# Reading an antibody interface with a NUDIX domain protein

The starting design is an antibody Fv whose heavy-chain and light-chain loops rest against a NUDIX domain-containing protein from Actinomycetes. Every structure and binding outcome here is a computational prediction, and none comes from an assay.

Target sequence: MSTPRIREAARAIVLDETDRVLLLRYDEGDGVFWATPGGALDPGEDHLAAARRELAEELGVIDVELGPKVATRSKEHLIQGKITQQIESYFICARKARELFGGGSSPQARS

Starting design: VH: QVQLVQSGAEVKKPGASVKVSCKASGYTFTRHRIHWVRQAPGQGLEWMGYIIPKVSEPKYNEKFKGKATMTSDTSASTAYMELSSLRSDDTAVYYCARPEGGALSFPYWGQGTTVTVSS VL: DIVMTQSPSTLSASVGDRVTITCKASQSINNYLAWYQQKPGKAPKLLISDTGSLQSGVPSRFSGSGSGTEFTLTISSLQPDDFATYFCQQDYDSPRTFGQGTKLEIK

Predicted complex (target, then binder):
């Protein structure tokens, strides 16, 4: 059995004006799940850079200021027959969803 | 199914520029980055960088800053790479590639575009 | 940049042989190592990610092992379809880098 891969991820907590958390619908393989914007770190990338990149990639939002890490989640997964420890770091977005999307179409929000 | 179809081969003189296209299908274009990788004749592979299509924002391998310009057109589901001030050592096959999910390796590749720079 | 060095550069072998290809990294890359196969005029094909995880549809005669700085790709019983060039790639640090390749030729 090879050494388990540690998969680090960064996620952004984006709130609406009533402090509900923005979640995105992910449809991957056999399942649909809802999660905050984010994903795995690129090679050589720090957590804040990853969170900003994921906001750009998933939501089309750039130049956002993120606050300090407010939470960490650690979970073990079987990926391709290997145990992988996924460590997710959560960063609060300084701007509310309305500010990011200019009052137009908003991503779905959930509290 | 994911497909990446690239523009055809190009023959250029030194000093010219070339723009290679990579048209994507079989998935939502704005949800995945497009990477560029080159292979000089008889040589290994070199990662050049990527474009984030949703915001048309690139990241470059430092070696190719100033040589390559990566852009995208979401309405055409197409990524582009322009090579400027061509020299004979820019002769190579240029591939676009896409990772899977948050993966760090490339299961999806275009067929490659041969760029030949000759005096 | 992390330099990936493959050995040998060229390997001559016969159908049925067991072959190994080595990839050495200039610094530890944990297990963040992929292997690709490339045939002339074709794009690379991903065989293995994360040192030893076979991609779907890749024959089980391919296997990968190693950690840290030394990695191997093994083909347990060489088939005619396996004559190609093989590249390793690290995905531990930016820029992503590839080995120079190992050409596997029919003896």
């Amino acid at each position: 059995m090879s050494t388990p891969r540690i998969r680090e991820a960064a996620r952004a907590i984006v709130l609406d004006e009533t402090d509900r958390v923005l979640l995105l619908r992910y449809d991957e393989g056999d399942g649909v799940f809802w999660a905050t914007p984010g994903g795995a770190l690129d090679p050589g990338e720090d957590h804040l850079a990853a969170a900003r990149r994921e906001l750009a990639e998933e939501l089309g939002v750039i130049d956002v200021e993120l606050g300090p890490k407010v939470a960490t989640r650690s979970k073990e997964h079987l990926i391709q027959g290997k145990i992988t420890q996924q460590i997710e770091s959560y960063f609060i977005c300084a701007r509310k969803a309305r500010e990011l999307f200019g009052g137009g179409s908003s991503p779905q929000a959930r509290s | 199914q994911v497909q990446l179809v690239q523009s055809g081969a190009e023959v250029k003189k030194p000093g010219a520029s070339v723009k290679v296209s990579c048209k994507a299908s079989g998935y939502t274009f704005t949800r995945h980055r497009i990477h560029w990788v080159r292979q000089a004749p008889g040589q290994g592979l070199e990662w050049m960088g990527y474009i984030i299509p949703k915001v048309s924002e690139p990241k470059y391998n430092e070696k190719f800053k100033g040589k390559a310009t990566m852009t995208s057109d979401t309405s055409a589901s197409t990524a582009y790479m322009e090579l400027s001030s061509l020299r004979s050592d820019d002769t190579a096959v240029y591939y676009c590639a896409r990772p899977e999910g948050g993966a760090l390796s490339f299961p999806y590749w275009g067929q490659g575009t041969t760029v030949t720079v000759s005096s | 940049d992390i330099v990936m060095t493959q050995s040998p550069s060229t390997l001559s072998a016969s159908v049925g042989d067991r072959v190994t290809i080595t990839c050495k990294a200039s610094q530890s890359i944990n297990n963040y190592l992929a292997w690709y196969q490339q045939k002339p005029g074709k794009a690379p094909k991903l065989l293995i990610s994360d040192t030893g995880s076979l991609q779907s549809g890749v024959p089980s005669r391919f296997s990968g092992s190693g950690s840290g700085t030394e990695f191997t790709l093994t083909i347990s019983s060489l088939q005619p379809d396996d004559f190609a060039t093989y590249f390793c790639q690290q995905d531990y640090d930016s820029p992503r880098t590839f080995g120079q390749g190992t050409k596997l030729e029919i003896k």

Numbering runs sequentially along each chain, without an antibody numbering scheme. Heavy-chain R33 forms salt bridges with target D42 and E57, while lying close to the like-charged target R53. Heavy-chain I52, K54 and V55 cover the target from A56 to G60, along with I62. Light-chain D50 pairs with target R5, light-chain Y32 hydrogen-bonds to the backbone of target I6, and light-chain D91 and R96 lean on target P43.

Each candidate is compared with the working design, the best one so far.

## 1. Heavy-chain R33Q

Is binding to the target preserved in the heavy-chain R33Q candidate?

Result: No, predicted binding is reduced. Glutamine is neutral and cannot reproduce arginine's salt bridges to target D42 and E57. That is the likely cause, although the candidate cannot be placed reliably on the target. Arginine stays.

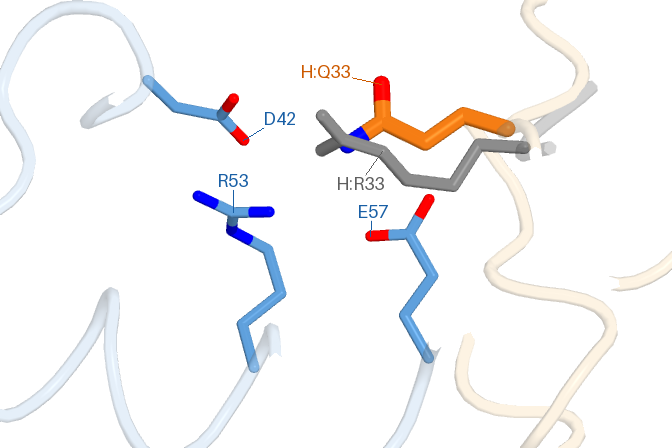
Heavy-chain R33Q laid onto the earlier pose, with the old side chain gray, the new one orange, and target D42, R53 and E57 blue. Only one of the repeated predictions is pictured each time, with dashes for its possible hydrogen bonds; the text goes by what most predictions agree on, which may be fewer bonds.

## 2. Heavy-chain K54N

Imagine a candidate that differs from the working design only by heavy-chain K54N. How would its affinity compare?

Result: Its predicted affinity is lower. Lysine lies along target E58, L59 and G60, and the shorter asparagine probably cannot cover that stretch. The new pose is uncertain, and the swap is dropped.

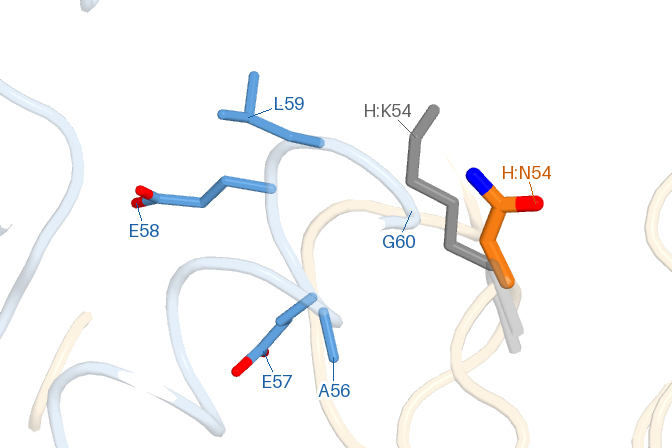
Heavy-chain K54N laid onto the earlier pose, beside target A56 through G60.

## 3. Light-chain G52S and D93S

How do light-chain G52S and D93S change binding?

Result: They erode predicted binding. Light-chain G52 has no lasting contact, and light-chain D93 only grazes target P43 and G44. With no dependable new pose, these contacts do not explain the loss. Neither swap is kept.

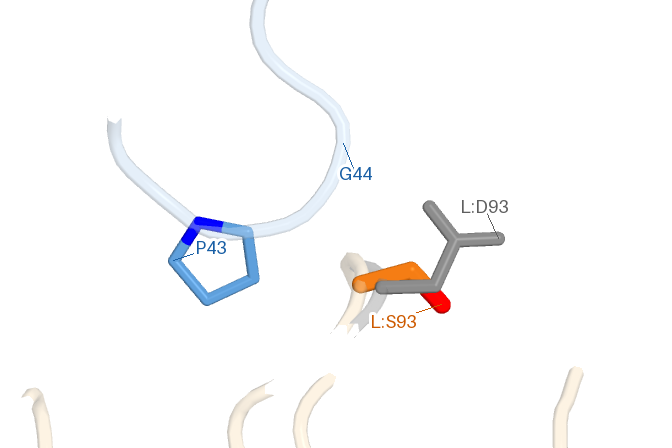
Light-chain D93S laid onto the earlier pose, near target P43 and G44.

## 4. Heavy-chain I52H and light-chain R96Y

How does a candidate with heavy-chain I52H and light-chain R96Y bind compared with the working design?

Result: It is predicted to bind more weakly. The isoleucine rests against target E57 and the arginine against target P43. Rigid rings may fit poorly at either site, but the pose is unresolved. Both swaps are discarded.

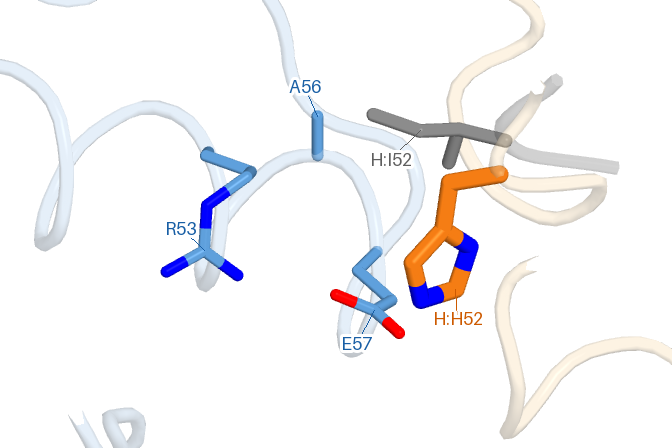
Heavy-chain I52H laid onto the earlier pose, near target R53, A56 and E57.

## 5. Light-chain N31D and G52D

With light-chain N31D and G52D, in which direction does binding move, if at all?

Result: Sharply upward, as predicted binding improves greatly. Before, light-chain N31 only brushes target R5 and light-chain G52 has no steady partner. Now light-chain D31 forms salt bridges with target R5 and R7, and light-chain D52 with target R5 and K82. Matching this basic patch with acids probably drives the gain, though each swap's share is unknown. Both enter the working design.

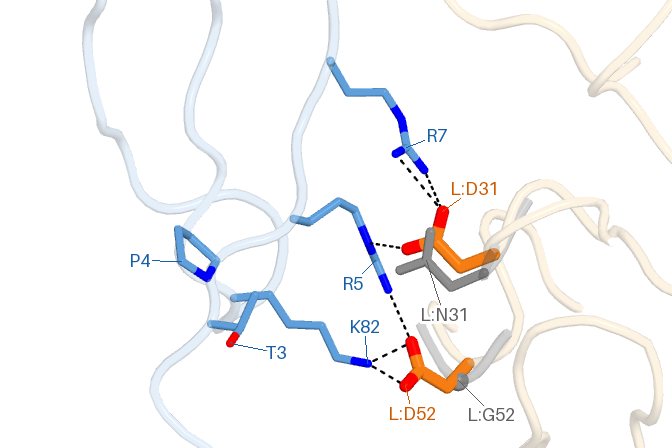
Light-chain N31D and G52D with target R5, R7 and K82.

## 6. Heavy-chain I52N

Is binding preserved in the heavy-chain I52N candidate?

Result: No, predicted binding is greatly reduced. Isoleucine sits against target E57, whose side chain has a nonpolar stem. No reliable pose emerges, but losing that nonpolar packing is a plausible cause, consistent with the histidine in candidate 4. Isoleucine stays.

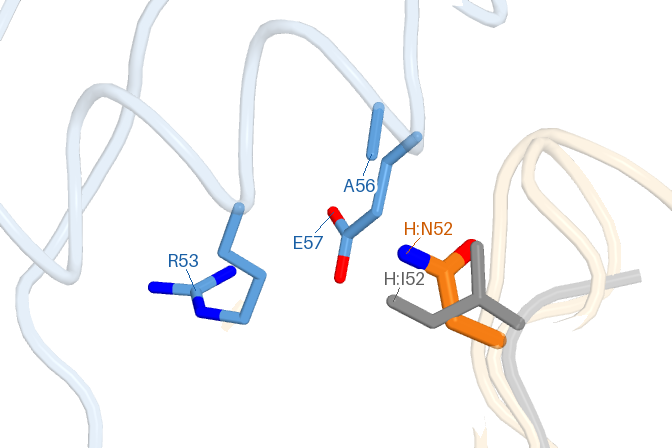
Heavy-chain I52N laid onto the earlier pose, near target R53, A56 and E57.

## 7. Heavy-chain E57M and light-chain D31K

Imagine changing only heavy-chain E57M and light-chain D31K. How would affinity compare?

Result: Predicted affinity is far lower. Heavy-chain E57 merely skims target I62, whereas light-chain D31 pairs with target R5 and R7. Lysine would turn that attraction into repulsion, making it the likelier culprit, although the pose is uncertain and neither swap is tested alone. Both are dropped.

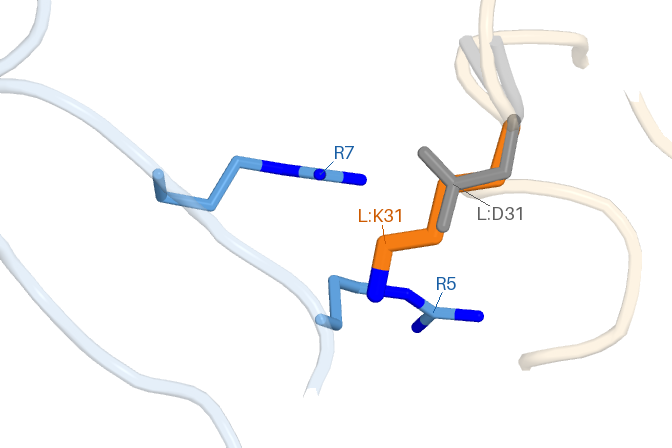
Light-chain D31K laid onto the earlier pose, facing target R5 and R7.

## 8. Heavy-chain K54N and light-chain D50N

Briefly, what do heavy-chain K54N and light-chain D50N do to binding?

Result: They severely erode predicted binding. In the working design, heavy-chain K54 lies against target E57, L59 and G60, while light-chain D50 has a backbone hydrogen bond with target R5 and a salt bridge to target R7. The heavy-chain swap already hurts alone, and neutralizing the aspartate may add to the cost. The candidate has no settled pose and is set aside.

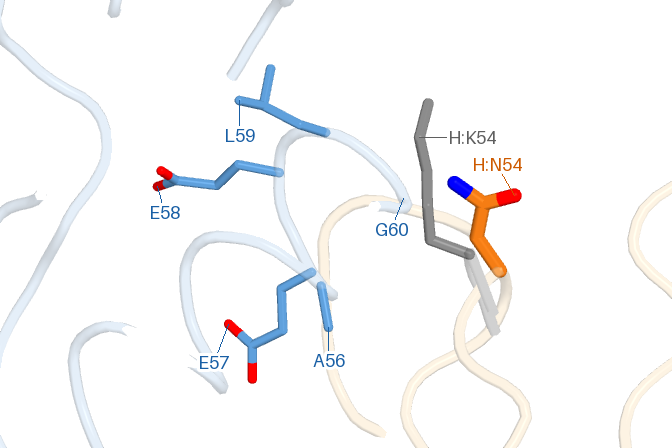
Heavy-chain K54N laid onto the earlier pose, alongside target A56 through G60.

## 9. Heavy-chain L104V and light-chain S94T

How does the candidate with heavy-chain L104V and light-chain S94T compare with the working design?

Result: It binds more weakly in the prediction. Leucine reaches target P43, but valine, a carbon shorter, loses steady contact. The light-chain threonine grazes target P43 and G44 just as serine does, so the shortened side chain seems the more likely cause. Neither swap is retained.

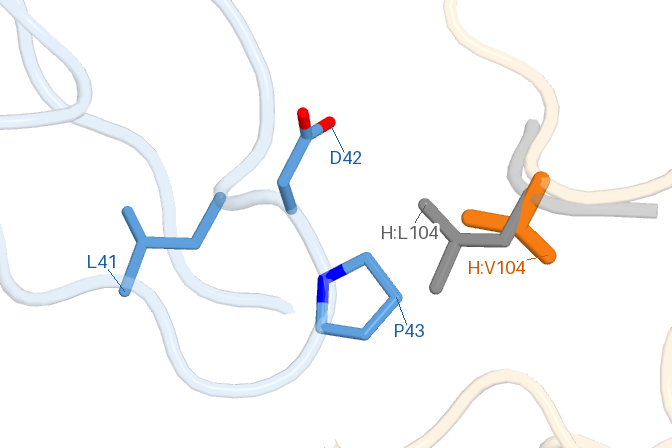
Heavy-chain L104V with target L41, D42 and P43.

## 10. Heavy-chain K54R and light-chain D93S

Which way, if any, does binding shift with heavy-chain K54R and light-chain D93S?

Result: Downward, as predicted binding deteriorates. Arginine hydrogen-bonds to the backbone of target E57 and covers target E58 to G60. However, the serine loses a faint touch on target G44, and light-chain S53 loses its hydrogen bond to target Q80. A new bond evidently need not bring a net gain. Both swaps are left behind.

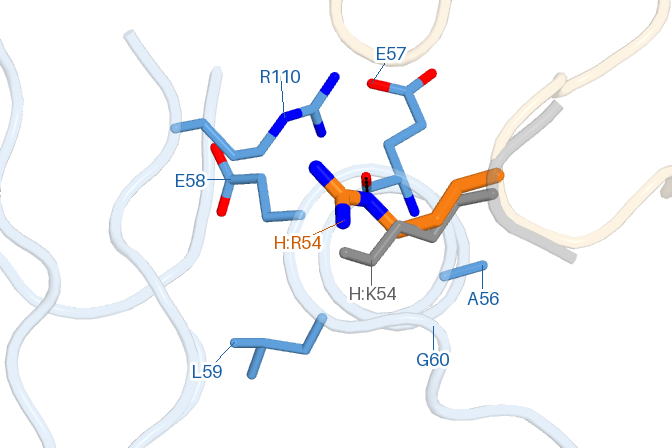
Heavy-chain K54R with target A56 through G60 and R110.

## 11. Light-chain D50Y and D93W

Is binding preserved with light-chain D50Y and D93W?

Result: No, it is predicted to fall. Tyrosine rests on target R5 but gives up aspartate's backbone hydrogen bond there and its salt bridge to target R7. Tryptophan hardly reaches target P43. The added bulk appears not to repay the lost polar contacts, so both aspartates stay.

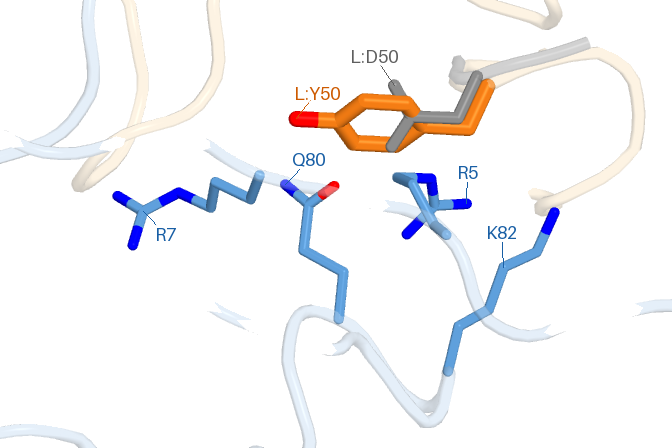
Light-chain D50Y with target R5, R7, Q80 and K82.

## 12. Heavy-chain G101R

Suppose the only difference is heavy-chain G101R. How would affinity compare?

Result: Predicted affinity is higher. Glycine makes no steady contact, while arginine reaches from the third heavy-chain loop to form salt bridges with target E54, E57 and E58. A long, positive side chain appears well suited to this acidic cluster. The swap joins the working design.

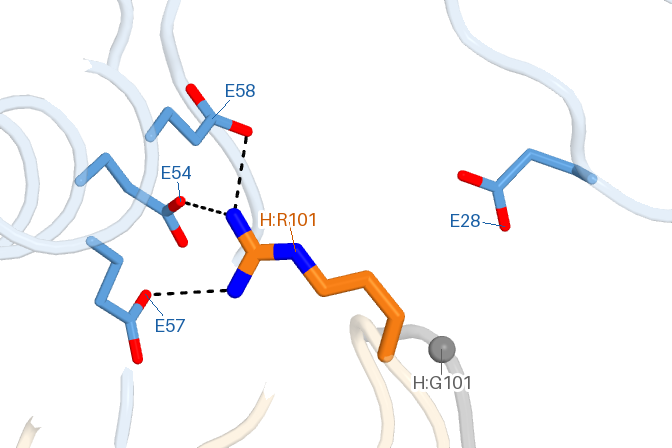
Heavy-chain G101R with target E28, E54, E57 and E58.

## 13. Heavy-chain P99I and light-chain S53M

In short, how do heavy-chain P99I and light-chain S53M affect binding?

Result: They boost predicted binding. Methionine trades serine's hydrogen bond to target Q80 for packing across target I79, Q80 and K82. Backbone hydrogen bonds form between light-chain L54 and target Q80, and between light-chain D50 and target R5.

Heavy-chain position 99 has no steady contact before or after, yet nearby heavy-chain R101 exchanges its salt bridge with target E57 for one with target E28. Removing proline may let the loop shift, so either swap could contribute. Both are carried forward.

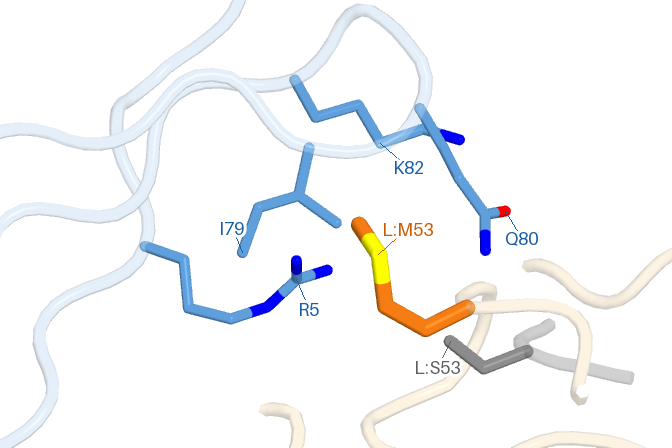
Light-chain S53M with target R5, I79, Q80 and K82.

## 14. Heavy-chain K54P and light-chain D50N

How does a candidate carrying heavy-chain K54P and light-chain D50N bind relative to the working design?

Result: Its modelled binding is weaker. Proline meets target E57 in place of L59 and G60, and asparagine reduces the salt bridge with target R7 to a hydrogen bond. Neighbouring packing also shifts, with light-chain M53 leaving target K82. Either swap may be responsible, and neither is kept.

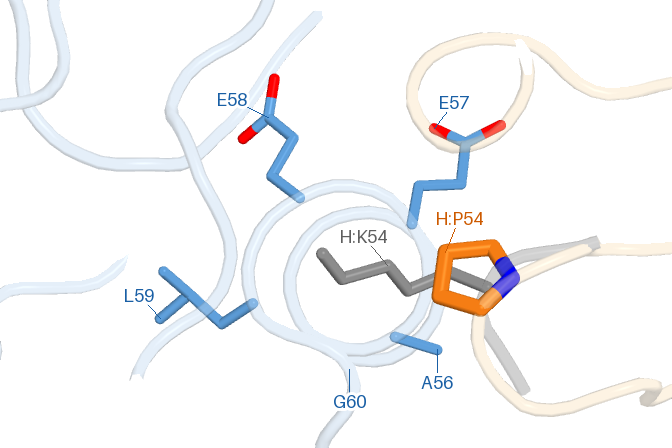
Heavy-chain K54P with target A56 through G60.

## 15. Heavy-chain V55Y and light-chain D91F

For heavy-chain V55Y with light-chain D91F, what is the direction of any change in binding?

Result: Steeply downward, with predicted binding much worse. Valine nestles among target A56, G60 and I62, while tyrosine keeps only I62, suggesting that the ring is too large for the site. Light-chain position 91 just brushes target P43 either way, though its swap cannot be cleared of blame. Both are dropped.

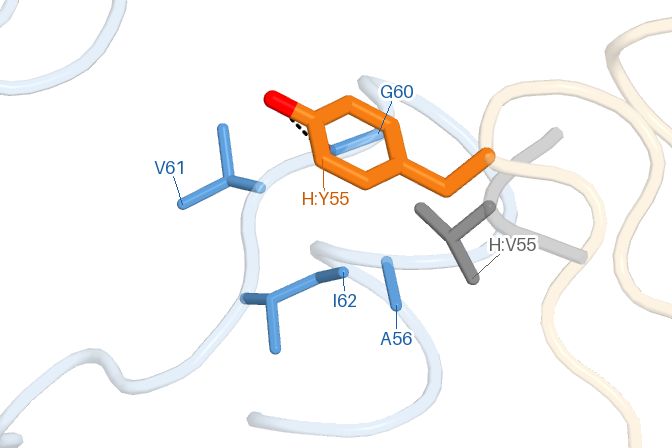
Heavy-chain V55Y with target A56, G60, V61 and I62.

## 16. Heavy-chain R31W and light-chain D31E

Is binding preserved with heavy-chain R31W and light-chain D31E?

Result: Yes, predicted binding is essentially preserved. Tryptophan replaces a glancing contact on target E57 with packing against target A109 and R110. Glutamate keeps the salt bridge to target R7 but loses the one to R5. Gains and losses may cancel, and the working design stays unchanged.

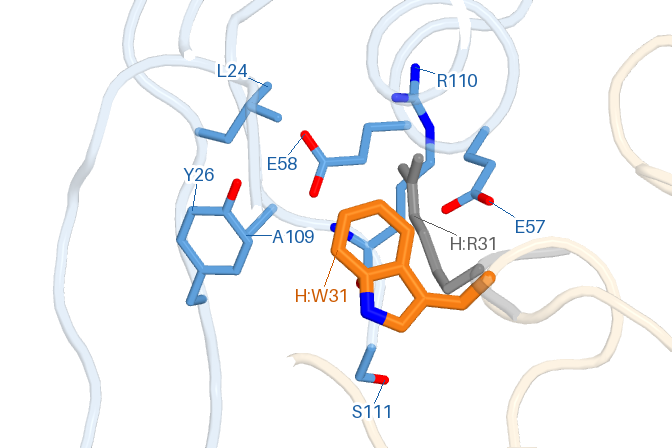
Heavy-chain R31W with target E57, A109 and R110.

## 17. Heavy-chain T28S

Picture the working design with only heavy-chain T28S added. How would its affinity compare?

Result: Predicted affinity is roughly unchanged. Neither threonine nor serine holds a contact with the target, which probably explains the tolerance. Heavy-chain K54 picks up packing against target E58 without clear benefit, and the swap is not adopted.

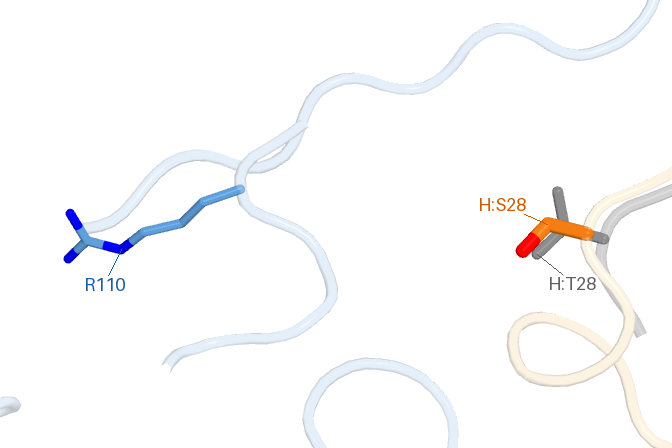
Heavy-chain T28S with target R110.

## What this target wants from a binder

The best design overall is candidate 13, which carries light-chain N31D, G52D and S53M with heavy-chain P99I and G101R. It is predicted to bind far better than the start, and its interface is modelled with confidence.

Final design: VH: QVQLVQSGAEVKKPGASVKVSCKASGYTFTRHRIHWVRQAPGQGLEWMGYIIPKVSEPKYNEKFKGKATMTSDTSASTAYMELSSLRSDDTAVYYCARIERGALSFPYWGQGTTVTVSS VL: DIVMTQSPSTLSASVGDRVTITCKASQSINDYLAWYQQKPGKAPKLLISDTDMLQSGVPSRFSGSGSGTEFTLTISSLQPDDFATYFCQQDYDSPRTFGQGTKLEIK

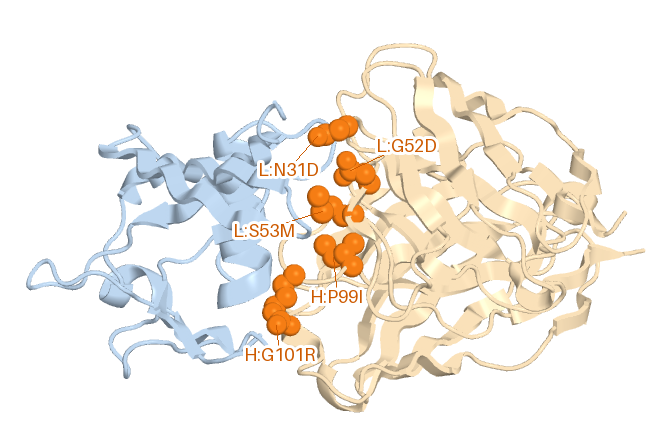
The whole final complex, with the target pale blue, the binder pale orange, and side chains that differ from the start as orange spheres.

The predictions favor charges matched to each part of the target. Acidic residues at light-chain 31, 50 and 52 face the basic patch of target R5, R7 and K82. Arginines suit the acidic surface, with heavy-chain R33 pairing with target D42 and E57, and heavy-chain R101 with target E28 in the final model.

Around these charges, the predictions favor side chains that fit closely. On the heavy chain, these are nonpolar I52 against target E57, long K54 along target L59 and G60, compact V55 among target A56, G60 and I62, and probably leucine at 104. On the light chain, flexible M53 spreads over target I79, Q80 and K82, though its benefit is seen only together with heavy-chain I99. Light-chain R96 rests on target P43, beside a backbone hydrogen bond between light-chain Y92 and target G44.

The predictions disfavor neutralizing heavy-chain R33 or putting asparagine at heavy-chain 52 or 54. With less certainty, because the swaps come in pairs, they also argue against a positive charge at light-chain 31, loss of the acid at light-chain 50, and a bulky ring at heavy-chain 55.